The target is RNA-binding protein KhpA from Acidobacteriota; in each sequence, residues are numbered straight along the chain.
Target: MNFEAFVTDVLTPVLDHPEALRVEVKGEGRKMDVLIFAEPKDRGRIIGKGGRMISSLRTLAKAAGEKAGLNVSLELYDGDEPRER
Starting design, an antibody Fv with chains VH and VL: VH: DVQLQESGPSLVKPSQTLSLTCSVTGDSIKVKALSWIRKFPGNRLEYMGYVTKKGRTLYNPSLKSRISITRDTSKNQYYLDLNSVTTEDTATYYCANYNLKYWGQGTLVTVSA VL: DIVLTQSPATLSVTPGNSVSLSCRASQSVEVELHWYQQKSHESPRLLIKFAALLQSGIPSRFSGSGSGTDFTLSINSVETEDFGMYFCQQSLDDPWTFGGGTKLEIK

Computed backbone of the complex, before any changes:
Amino acid sequence: MNFEAFVTDVLTPVLDHPEALRVEVKGEGRKMDVLIFAEPKDRGRIIGKGGRMISSLRTLAKAAGEKAGLNVSLELYDGDEPRER
Amino acid sequence: DVQLQESGPSLVKPSQTLSLTCSVTGDSIKVKALSWIRKFPGNRLEYMGYVTKKGRTLYNPSLKSRISITRDTSKNQYYLDLNSVTTEDTATYYCANYNLKYWGQGTLVTVSA
Amino acid sequence: DIVLTQSPATLSVTPGNSVSLSCRASQSVEVELHWYQQKSHESPRLLIKFAALLQSGIPSRFSGSGSGTDFTLSINSVETEDFGMYFCQQSLDDPWTFGGGTKLEIK
Repeated sequence: MNFEAFVTDVLTPVLDHPEALRVEVKGEGRKMDVLIFAEPKDRGRIIGKGGRMISSLRTLAKAAGEKAGLNVSLELYDGDEPRER
Repeated sequence: DVQLQESGPSLVKPSQTLSLTCSVTGDSIKVKALSWIRKFPGNRLEYMGYVTKKGRTLYNPSLKSRISITRDTSKNQYYLDLNSVTTEDTATYYCANYNLKYWGQGTLVTVSA
Repeated sequence: DIVLTQSPATLSVTPGNSVSLSCRASQSVEVELHWYQQKSHESPRLLIKFAALLQSGIPSRFSGSGSGTDFTLSINSVETEDFGMYFCQQSLDDPWTFGGGTKLEIK
């Protein structure tokens, strides 16, 4: 499965700023990390009420990864460094 | 796993400079910028500021004239200097990564004559 | 500075019961509101980012909700290990600020 395309297709219709959406996919052995970057004002839409949207995305990504023998982690980038201006 | 650890003197006299070091060991790539936070007696937390690996800083305005946060990237060490301390600067000092996910154990600094 | 007001200051609960902790911001922080637990003699532990994003390794009995100015941390079926201080923190506006905390204690 192309996780970048999957996440992009699911999220683009629900974001206010889909032009800022970026998905990074990194693999190492059986581990695959999917990292979602989005406009800060769109974080709530990606997370969903009670975290239900992001939880659903994680579940789908994990299930698809298991079919391919991969352990998939899907996360929203939480800003681990200040942005450059 | 990444570990952060604060070190420095536990007692500082008023008007002196409080100087602390945060040492980052283990998976240090996870610490791209370093924050300092302090907890006063009575459980009040204050965000003090950060420094990036490139040396860019942001300081809490309440401390700006007194605070300096620096780093030595070759040692994976980060430094807090707080000038002209008073007894009101008595607190437990923590270092953490930028988004406050990984924390050191904290070090109590008492400012007393 | 954005002021975060946590209530109640102290919450007494019997293990097994559920609780909710409140954090109110003096102005909208959108979803830039985060929750920490701190037990005696320990460092703060990040529980929830962005109001509702449960962090890896945190038990699923913890959940968060809210946006704008009113936020809630919920603990379903409190366990003895959950007692301690809980803080909210906002990251929308500089300087970042913390709430005054809620002490969760055994009834």
All binding described here is a structure prediction model's estimate; no assay has measured any of it.

Problem: The template, meaning the best design so far, is the starting design. In CDR-H2, VH R56 hydrogen-bonds to the backbone of the target's R83. The change is R to S at position 56. Does the design gain or lose?

Solution: Neither; computed binding stays about level, and the template is kept. S56 has no steady contact with the target. The lost hydrogen bond probably contributed little, perhaps because a long, flexible arginine is costly to hold still.

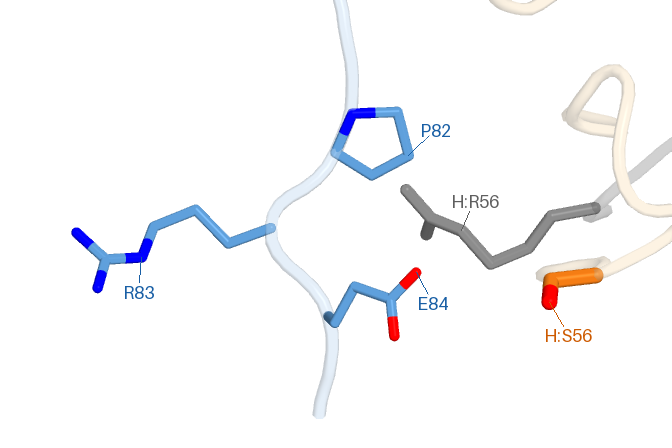
VH R to S at position 56, with the old side chain gray, the new one orange and target residues P82, R83 and E84 blue. The close-ups each come from a single predicted structure, whose polar contacts are dashed; a bond that most other predictions lack is treated as absent in the text.

Problem: VH Y50, also in CDR-H2, lies against the target's P82. The change is Y to Q at position 50. What happens to predicted affinity?

Solution: It falls a long way, and the template stands. The model finds no dependable placement for this design, so Q50's contacts can't be read. Since this is the only change, the loss belongs to it. A likely reason is that glutamine is polar and has no aromatic ring to cover the proline.

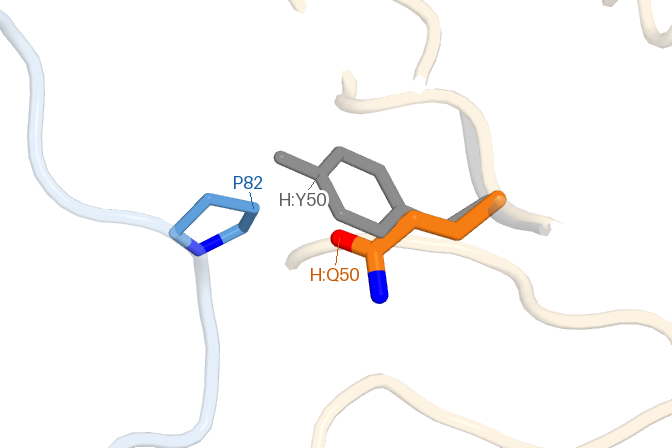
VH Y to Q at position 50, laid onto the earlier design's pose, near target P82.

Problem: VH L58, at the far end of CDR-H2, makes no steady contact with the target. The change is L to F at position 58. Does a larger, aromatic side chain matter here?

Solution: By the model, this design is about as likely to bind as the template, which stays. F58 makes no steady contact either. Elsewhere VL L53 now rests on the target's I47, but that brings no clear gain.

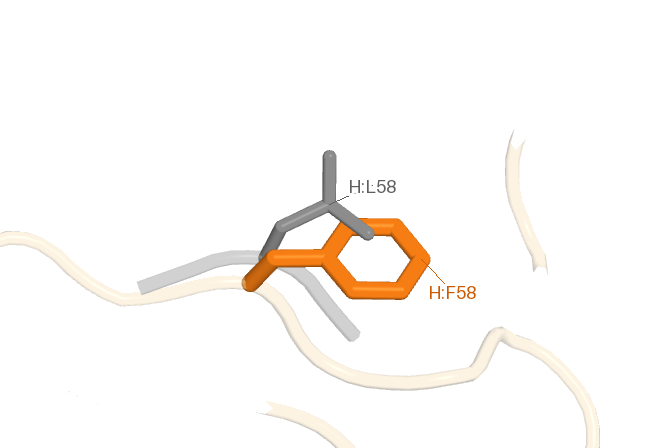
VH L to F at position 58, with no target residue close enough to be drawn.

Problem: Three changes come together: in VH, S to T at position 28 (CDR-H1) and L to F at position 58 (CDR-H2); in VL, L to D at position 92 (CDR-L3). None of the old residues steadily touches the target. How does the design fare?

Solution: It is more likely to bind, by the model, and becomes the template, so T28, F58 and D92 are carried forward. None of the three makes a steady contact of its own. Instead, VH N99 gains a hydrogen bond to the backbone of D78 and a contact with G79, and VL V31 reaches R43. F58 alone made no difference, so the gain probably needs T28, D92 or the combination; the contacts don't say which.

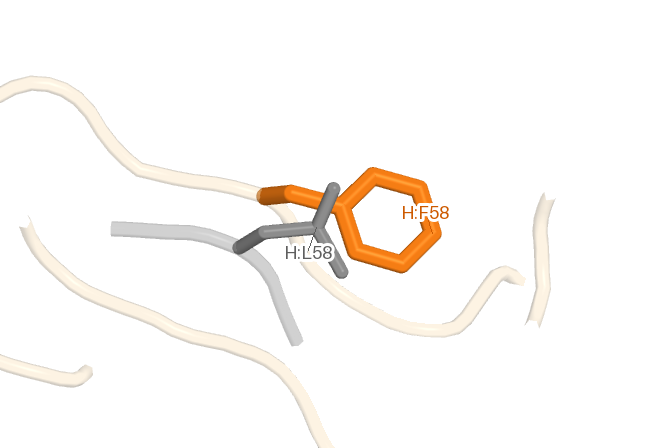
VH L to F at position 58, with no target residue close enough to be drawn.

Problem: Three VH changes: K to N at position 32 (CDR-H1), and Y to M at 98 and N to H at 99 (both CDR-H3). K32 forms a salt bridge with the target's D80 and touches E81. Y98 covers G79, D80, E81 and P82. N99 hydrogen-bonds to D78 and to its backbone, and sits against G79 and D80. What does the model expect?

Solution: Computed binding goes down sharply; the template remains. With no reliable pose, there are no new contacts to compare. Losing K32's positive charge opposite two acidic residues is one plausible cause, but the three changes can't be separated.

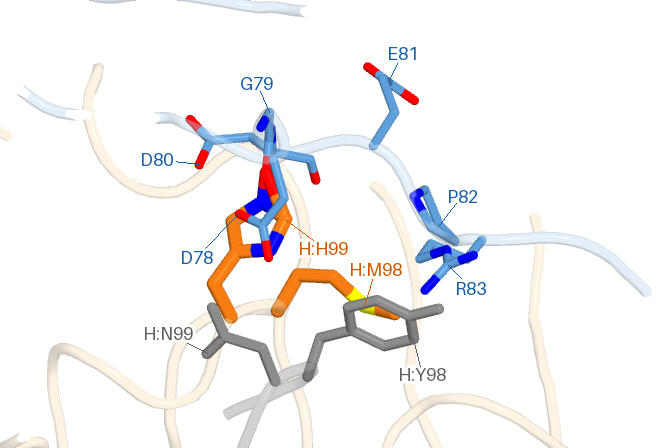
VH Y to M at position 98 and N to H at position 99, near target D78, G79, D80, E81, P82 and R83.

Problem: The changes are VH R to S at position 56, VL E to Y at position 32 (CDR-L1) and VL L to V at position 53 (CDR-L2). In the template R56 only grazes P82 and R83, E32 forms a salt bridge with R43, and L53 rests on I54. Is the set tolerated?

Solution: No, predicted affinity drops heavily and the template is unchanged. The model gives no trustworthy placement. R56S was neutral by itself in the starting design, so suspicion shifts to the VL changes. Tyrosine can't replace glutamate's negative charge beside R43, though its share of the loss is unproven.

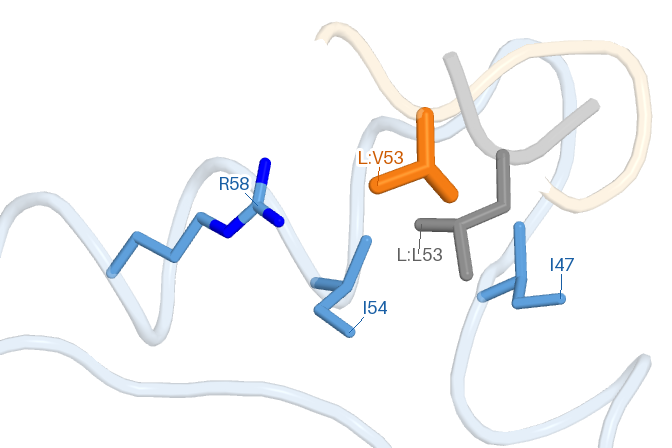
VL L to V at position 53, near target I47, I54 and R58.

Problem: VH I29, in CDR-H1, has no steady contact with the target. The change is I to K at position 29. Does an added positive charge help?

Solution: The model sees no real difference, and the template stays. K29 also finds no steady partner, which fits a position too far from the target for its side chain to count.

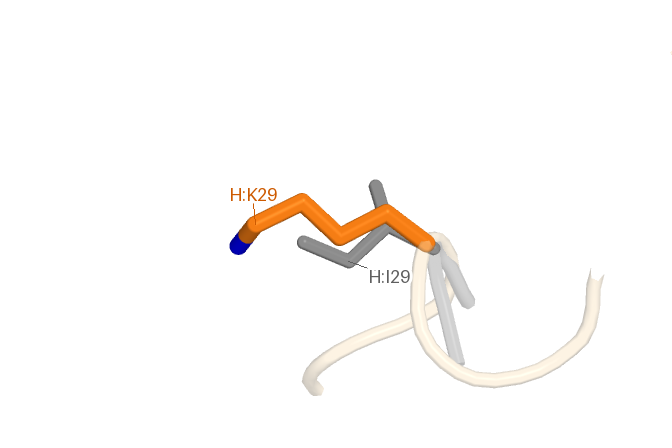
VH I to K at position 29, with no target residue close enough to be drawn.

Problem: Three changes: VH K to V at position 101 (CDR-H3), VL A to L at 52 (CDR-L2) and VL P to L at 95 (CDR-L3). K101 comes only loosely near D78, A52 sits on G50, and P95 has no steady contact. Up, down or level?

Solution: About level, so nothing is carried forward. L52 now reaches I47 and G51 instead of G50, while V101 and L95 touch nothing steadily. Nearby, VH A33 trades P82 for E81, Y98 leaves G79, and N99's hydrogen bond moves from the backbone of D78 to that of G79. The larger greasy contact at position 52 may simply be offset by these shifts.

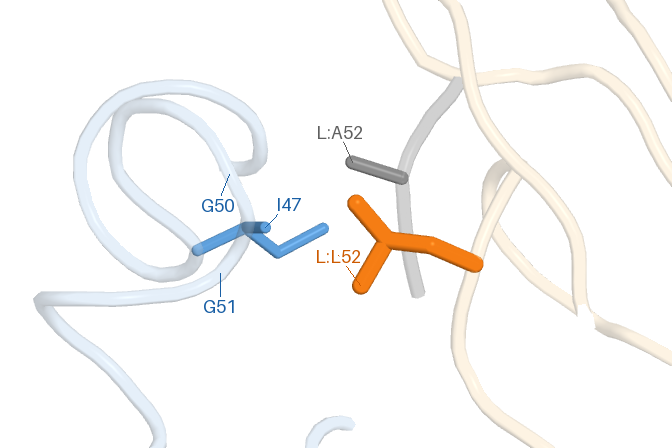
VL A to L at position 52, near target I47, G50 and G51.

Problem: The changes are VH K to E at position 32, VH N to Y at position 99 and VL E to L at position 30 (CDR-L1). K32 holds D80 in a salt bridge and touches E81; N99 bonds to D78 and its backbone and lies against G79 and D80; E30 forms a salt bridge with K41. Can the interface absorb this?

Solution: Apparently not: the design is much less likely to bind, by the model, and the template holds. No confident contacts emerge. E32 would put a negative charge opposite acidic D80 and E81, a likely source of repulsion, but the other two changes may share the blame.

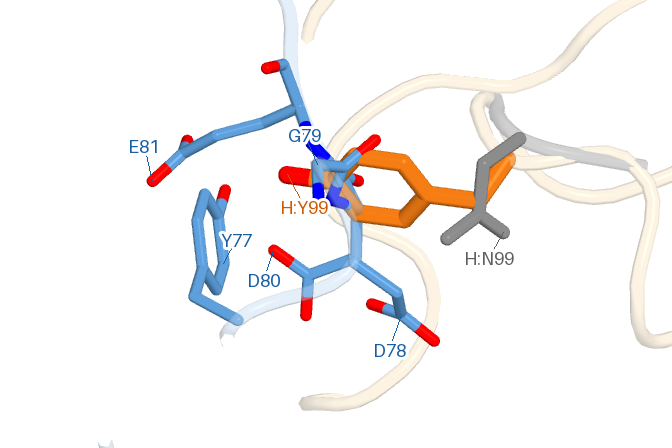
VH N to Y at position 99, laid onto the earlier design's pose, near target Y77, D78, G79, D80 and E81.

Problem: VL Q55, in CDR-L2, makes no steady contact with the target. The change is Q to E at position 55. Does it register?

Solution: Yes, computed binding goes up, and E55 joins T28, F58 and D92 in the new template. E55 itself still touches nothing steadily. VL L53 gains I47, while VH Y98 loses G79 and N99 loses its bond to D78, keeping the one to D78's backbone. The contacts don't settle the reason; the added negative charge may be drawn at a distance to the target's basic residues.

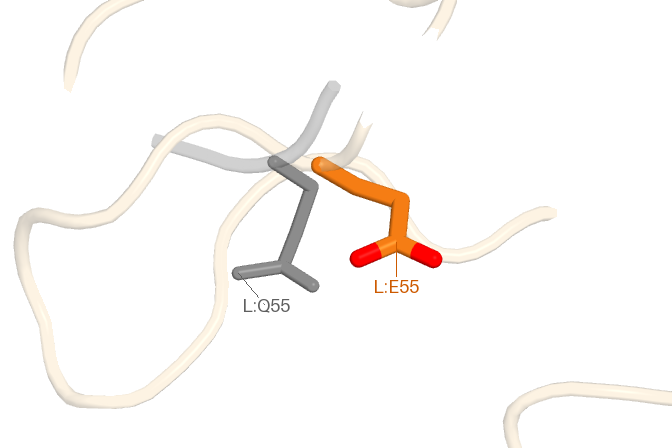
VL Q to E at position 55, with no target residue close enough to be drawn.

Problem: Three changes: VH Y to H at position 98, VL A to F at 52 and VL L to A at 53. Y98 covers D80, E81 and P82, A52 sits on G50, and L53 rests on I47. How well does the design hold up?

Solution: Poorly; predicted affinity falls far and the template is kept. The pose is too uncertain to read. Alanine at 53 gives up most of leucine's greasy surface, one possible cause among three.

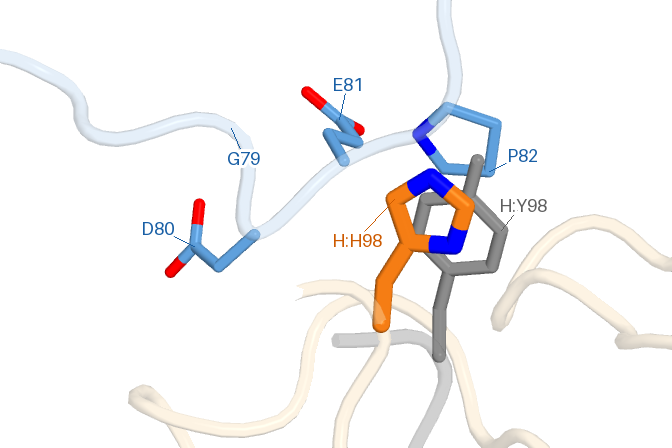
VH Y to H at position 98, near target G79, D80, E81 and P82.

Problem: VH N99 hydrogen-bonds to the backbone of D78 and lies against G79 and D80. The change is N to Q at position 99, the same amide on a longer arm. Is it a fair swap?

Solution: Not by the model, which puts this design far below the template. Yet Q99 is well connected, with hydrogen bonds to Y77, D80 and the backbone of G79, and contact with D80. Around it, A33 moves from P82 to E81, R56's bond shifts from the backbone of R83 to that of P82, VL K49 gains a salt bridge with D78, and VL A52 leaves G50. The contact count doesn't explain the fall; the extra length may disturb a close fit.

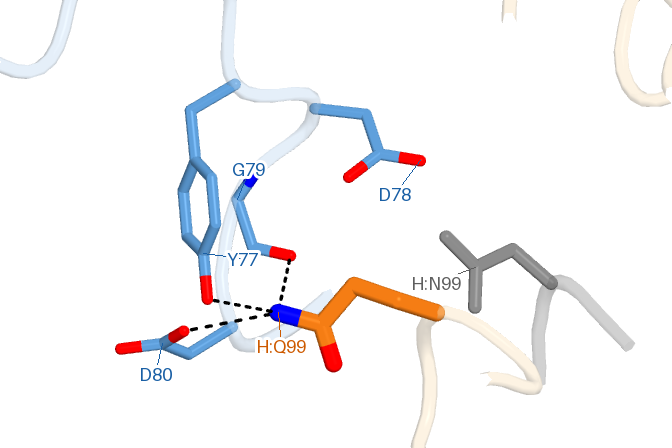
VH N to Q at position 99, near target Y77, D78, G79 and D80.

Problem: The changes are VH Y to H at position 50, VL F to I at position 50 (CDR-L2) and VL D to E at position 92. VH Y50 covers P82, VL F50 spans R43, I47 and D78, and D92 comes only loosely near K41. What follows?

Solution: A large drop in computed binding, and no change of template. No new contacts can be trusted. D92E keeps the charge, so the two lost aromatic side chains look likelier culprits, though that is untested.

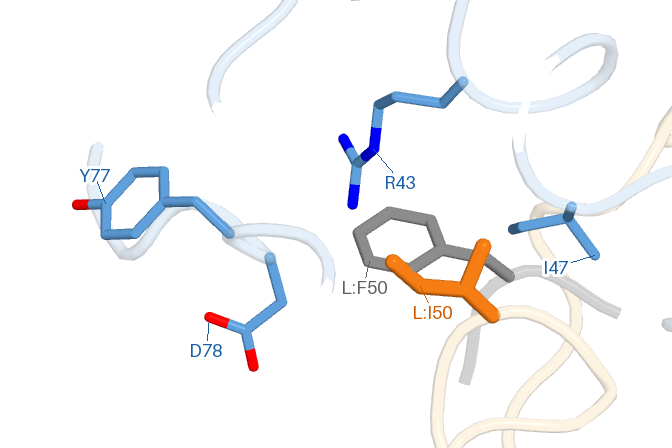
VL F to I at position 50, near target R43, I47, Y77 and D78.

Problem: VL V31, in CDR-L1, rests on R43 and G44. The change is V to T at position 31, close in size but more polar. Does the difference show?

Solution: It does: the design is less likely to bind, by the model, and the template stays. T31 keeps only a loose approach to G44. New contacts with D78, a hydrogen bond from VH N99 and a salt bridge from VL K49, don't make up for it. Threonine's hydroxyl probably makes this surface less greasy.

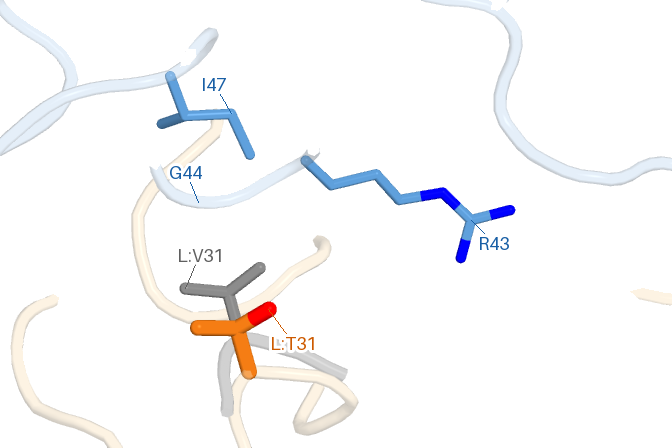
VL V to T at position 31, near target R43, G44 and I47.

Problem: VL L53 rests on I47. The change is L to I at position 53. Does the branching matter?

Solution: Hardly; predicted affinity is about the same, and the template remains. I53 rests on I47 just as leucine did, as expected for two greasy side chains of equal size.

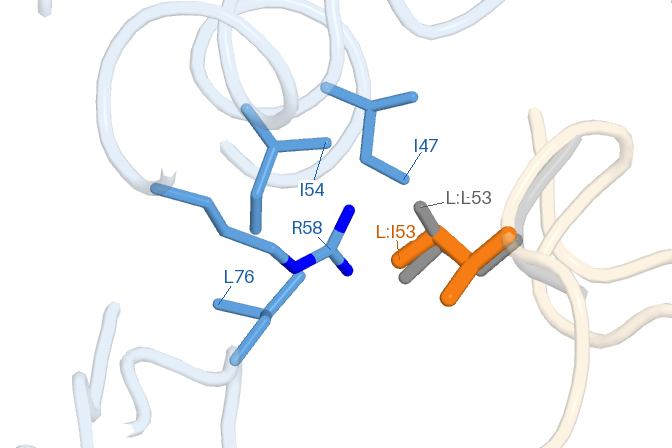
VL L to I at position 53, near target I47, I54, R58 and L76.

Problem: Three changes: VH N to A at position 99, VL E to D at 30 and VL E to Y at 32. N99 bonds to the backbone of D78 and touches G79 and D80; E30 pairs with K41 and E32 with R43, both through salt bridges. What is the forecast?

Solution: Much weaker predicted binding, so the template survives. The model offers no dependable pose. E30D keeps its charge, while the other two changes remove a hydrogen-bonding side chain and a negative charge; either loss, or both, could matter.

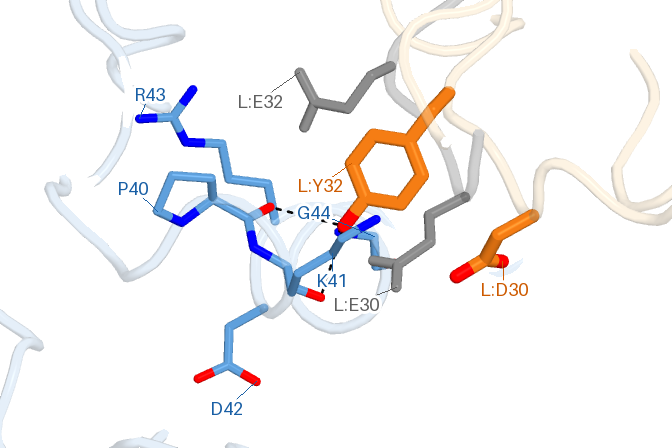
VL E to D at position 30 and E to Y at position 32, near target P40, K41, D42, R43 and G44.

Problem: The changes are VH T to I at position 52 (CDR-H2), VH Y to W at position 98 and VL E to I at position 32. T52 touches P82, Y98 covers D80, E81 and P82, and E32 holds R43 in a salt bridge. Do bulkier, greasier side chains pay?

Solution: Not here: computed binding goes down by a wide margin, and the template is unchanged. The new contacts can't be resolved. Isoleucine at VL 32 can't form a salt bridge with R43, a probable but unisolated part of the loss.

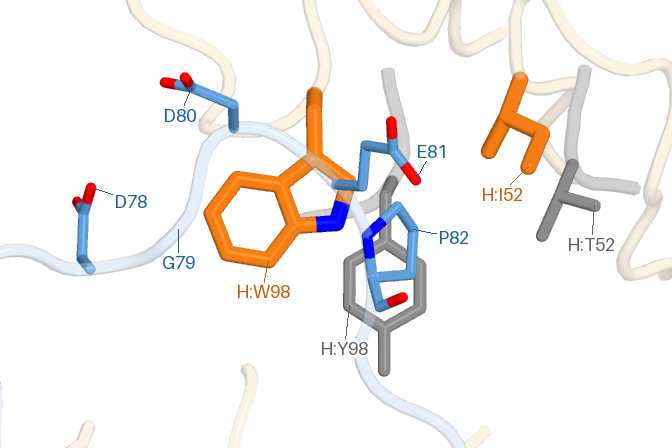
VH Y to W at position 98 and T to I at position 52, near target D78, G79, D80, E81 and P82.

Problem: VH Y98 covers D80, E81 and P82. The change is Y to H at position 98, now on its own. How much does it cost?

Solution: Something, but not everything: the design is less likely to bind, by the model, and the template holds. H98 touches the same three residues, and D78 gains a hydrogen bond from VH N99 and a salt bridge from VL K49. Histidine's smaller ring probably covers less surface. The deeper loss seen when this change came with A52F and L53A suggests that those added to it.

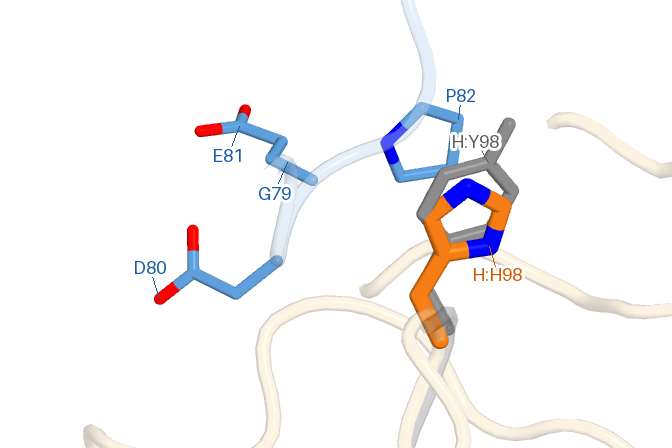
VH Y to H at position 98, near target G79, D80, E81 and P82.

The best design overall is therefore the last template. It carries T28 and F58 in VH and E55 and D92 in VL, and its computed binding is far better than the starting design's, with moderate confidence in the interface.
Final design: VH: DVQLQESGPSLVKPSQTLSLTCSVTGDTIKVKALSWIRKFPGNRLEYMGYVTKKGRTFYNPSLKSRISITRDTSKNQYYLDLNSVTTEDTATYYCANYNLKYWGQGTLVTVSA VL: DIVLTQSPATLSVTPGNSVSLSCRASQSVEVELHWYQQKSHESPRLLIKFAALLESGIPSRFSGSGSGTDFTLSINSVETEDFGMYFCQQSDDDPWTFGGGTKLEIK

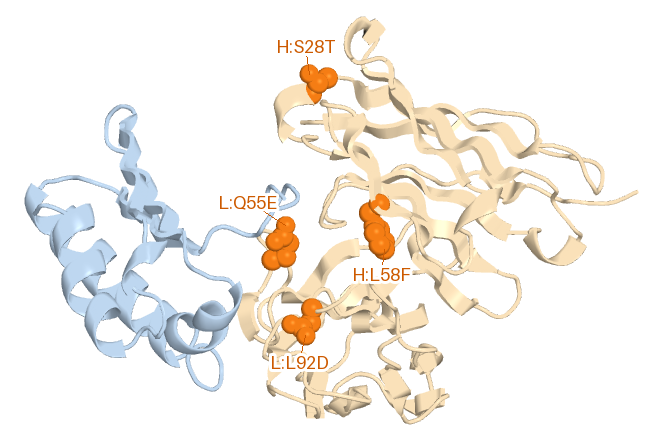
The whole final complex, with the target pale blue, the binder pale orange, and the side chains that differ from the start as orange spheres.

What does this target want from a binder? The predictions favor matching charge. VH K32 faces acidic D80 and E81, while VL E30 and E32 face basic K41 and R43. Every set that altered K32 or E32 fell far, though always alongside other changes. Extra negative charge in VL also looks useful: E55 helped alone, and D92 arrived within a winning set.

The target's P82 favors aromatic cover. Keep tyrosine at VH 50, where glutamine alone was very costly, and at VH 98, where histidine alone was moderately so. Keep asparagine at VH 99, since even glutamine fared far worse. Around I47 and R43, the predictions favor greasy side chains: valine at VL 31, leucine or isoleucine at VL 53 and, less certainly, phenylalanine at VL 50.

Avoid polar swaps at these greasy or aromatic positions, and avoid reversing a charge that faces its opposite. VH 29 and 56 look tolerant when changed alone, so they offer freedom more than gain.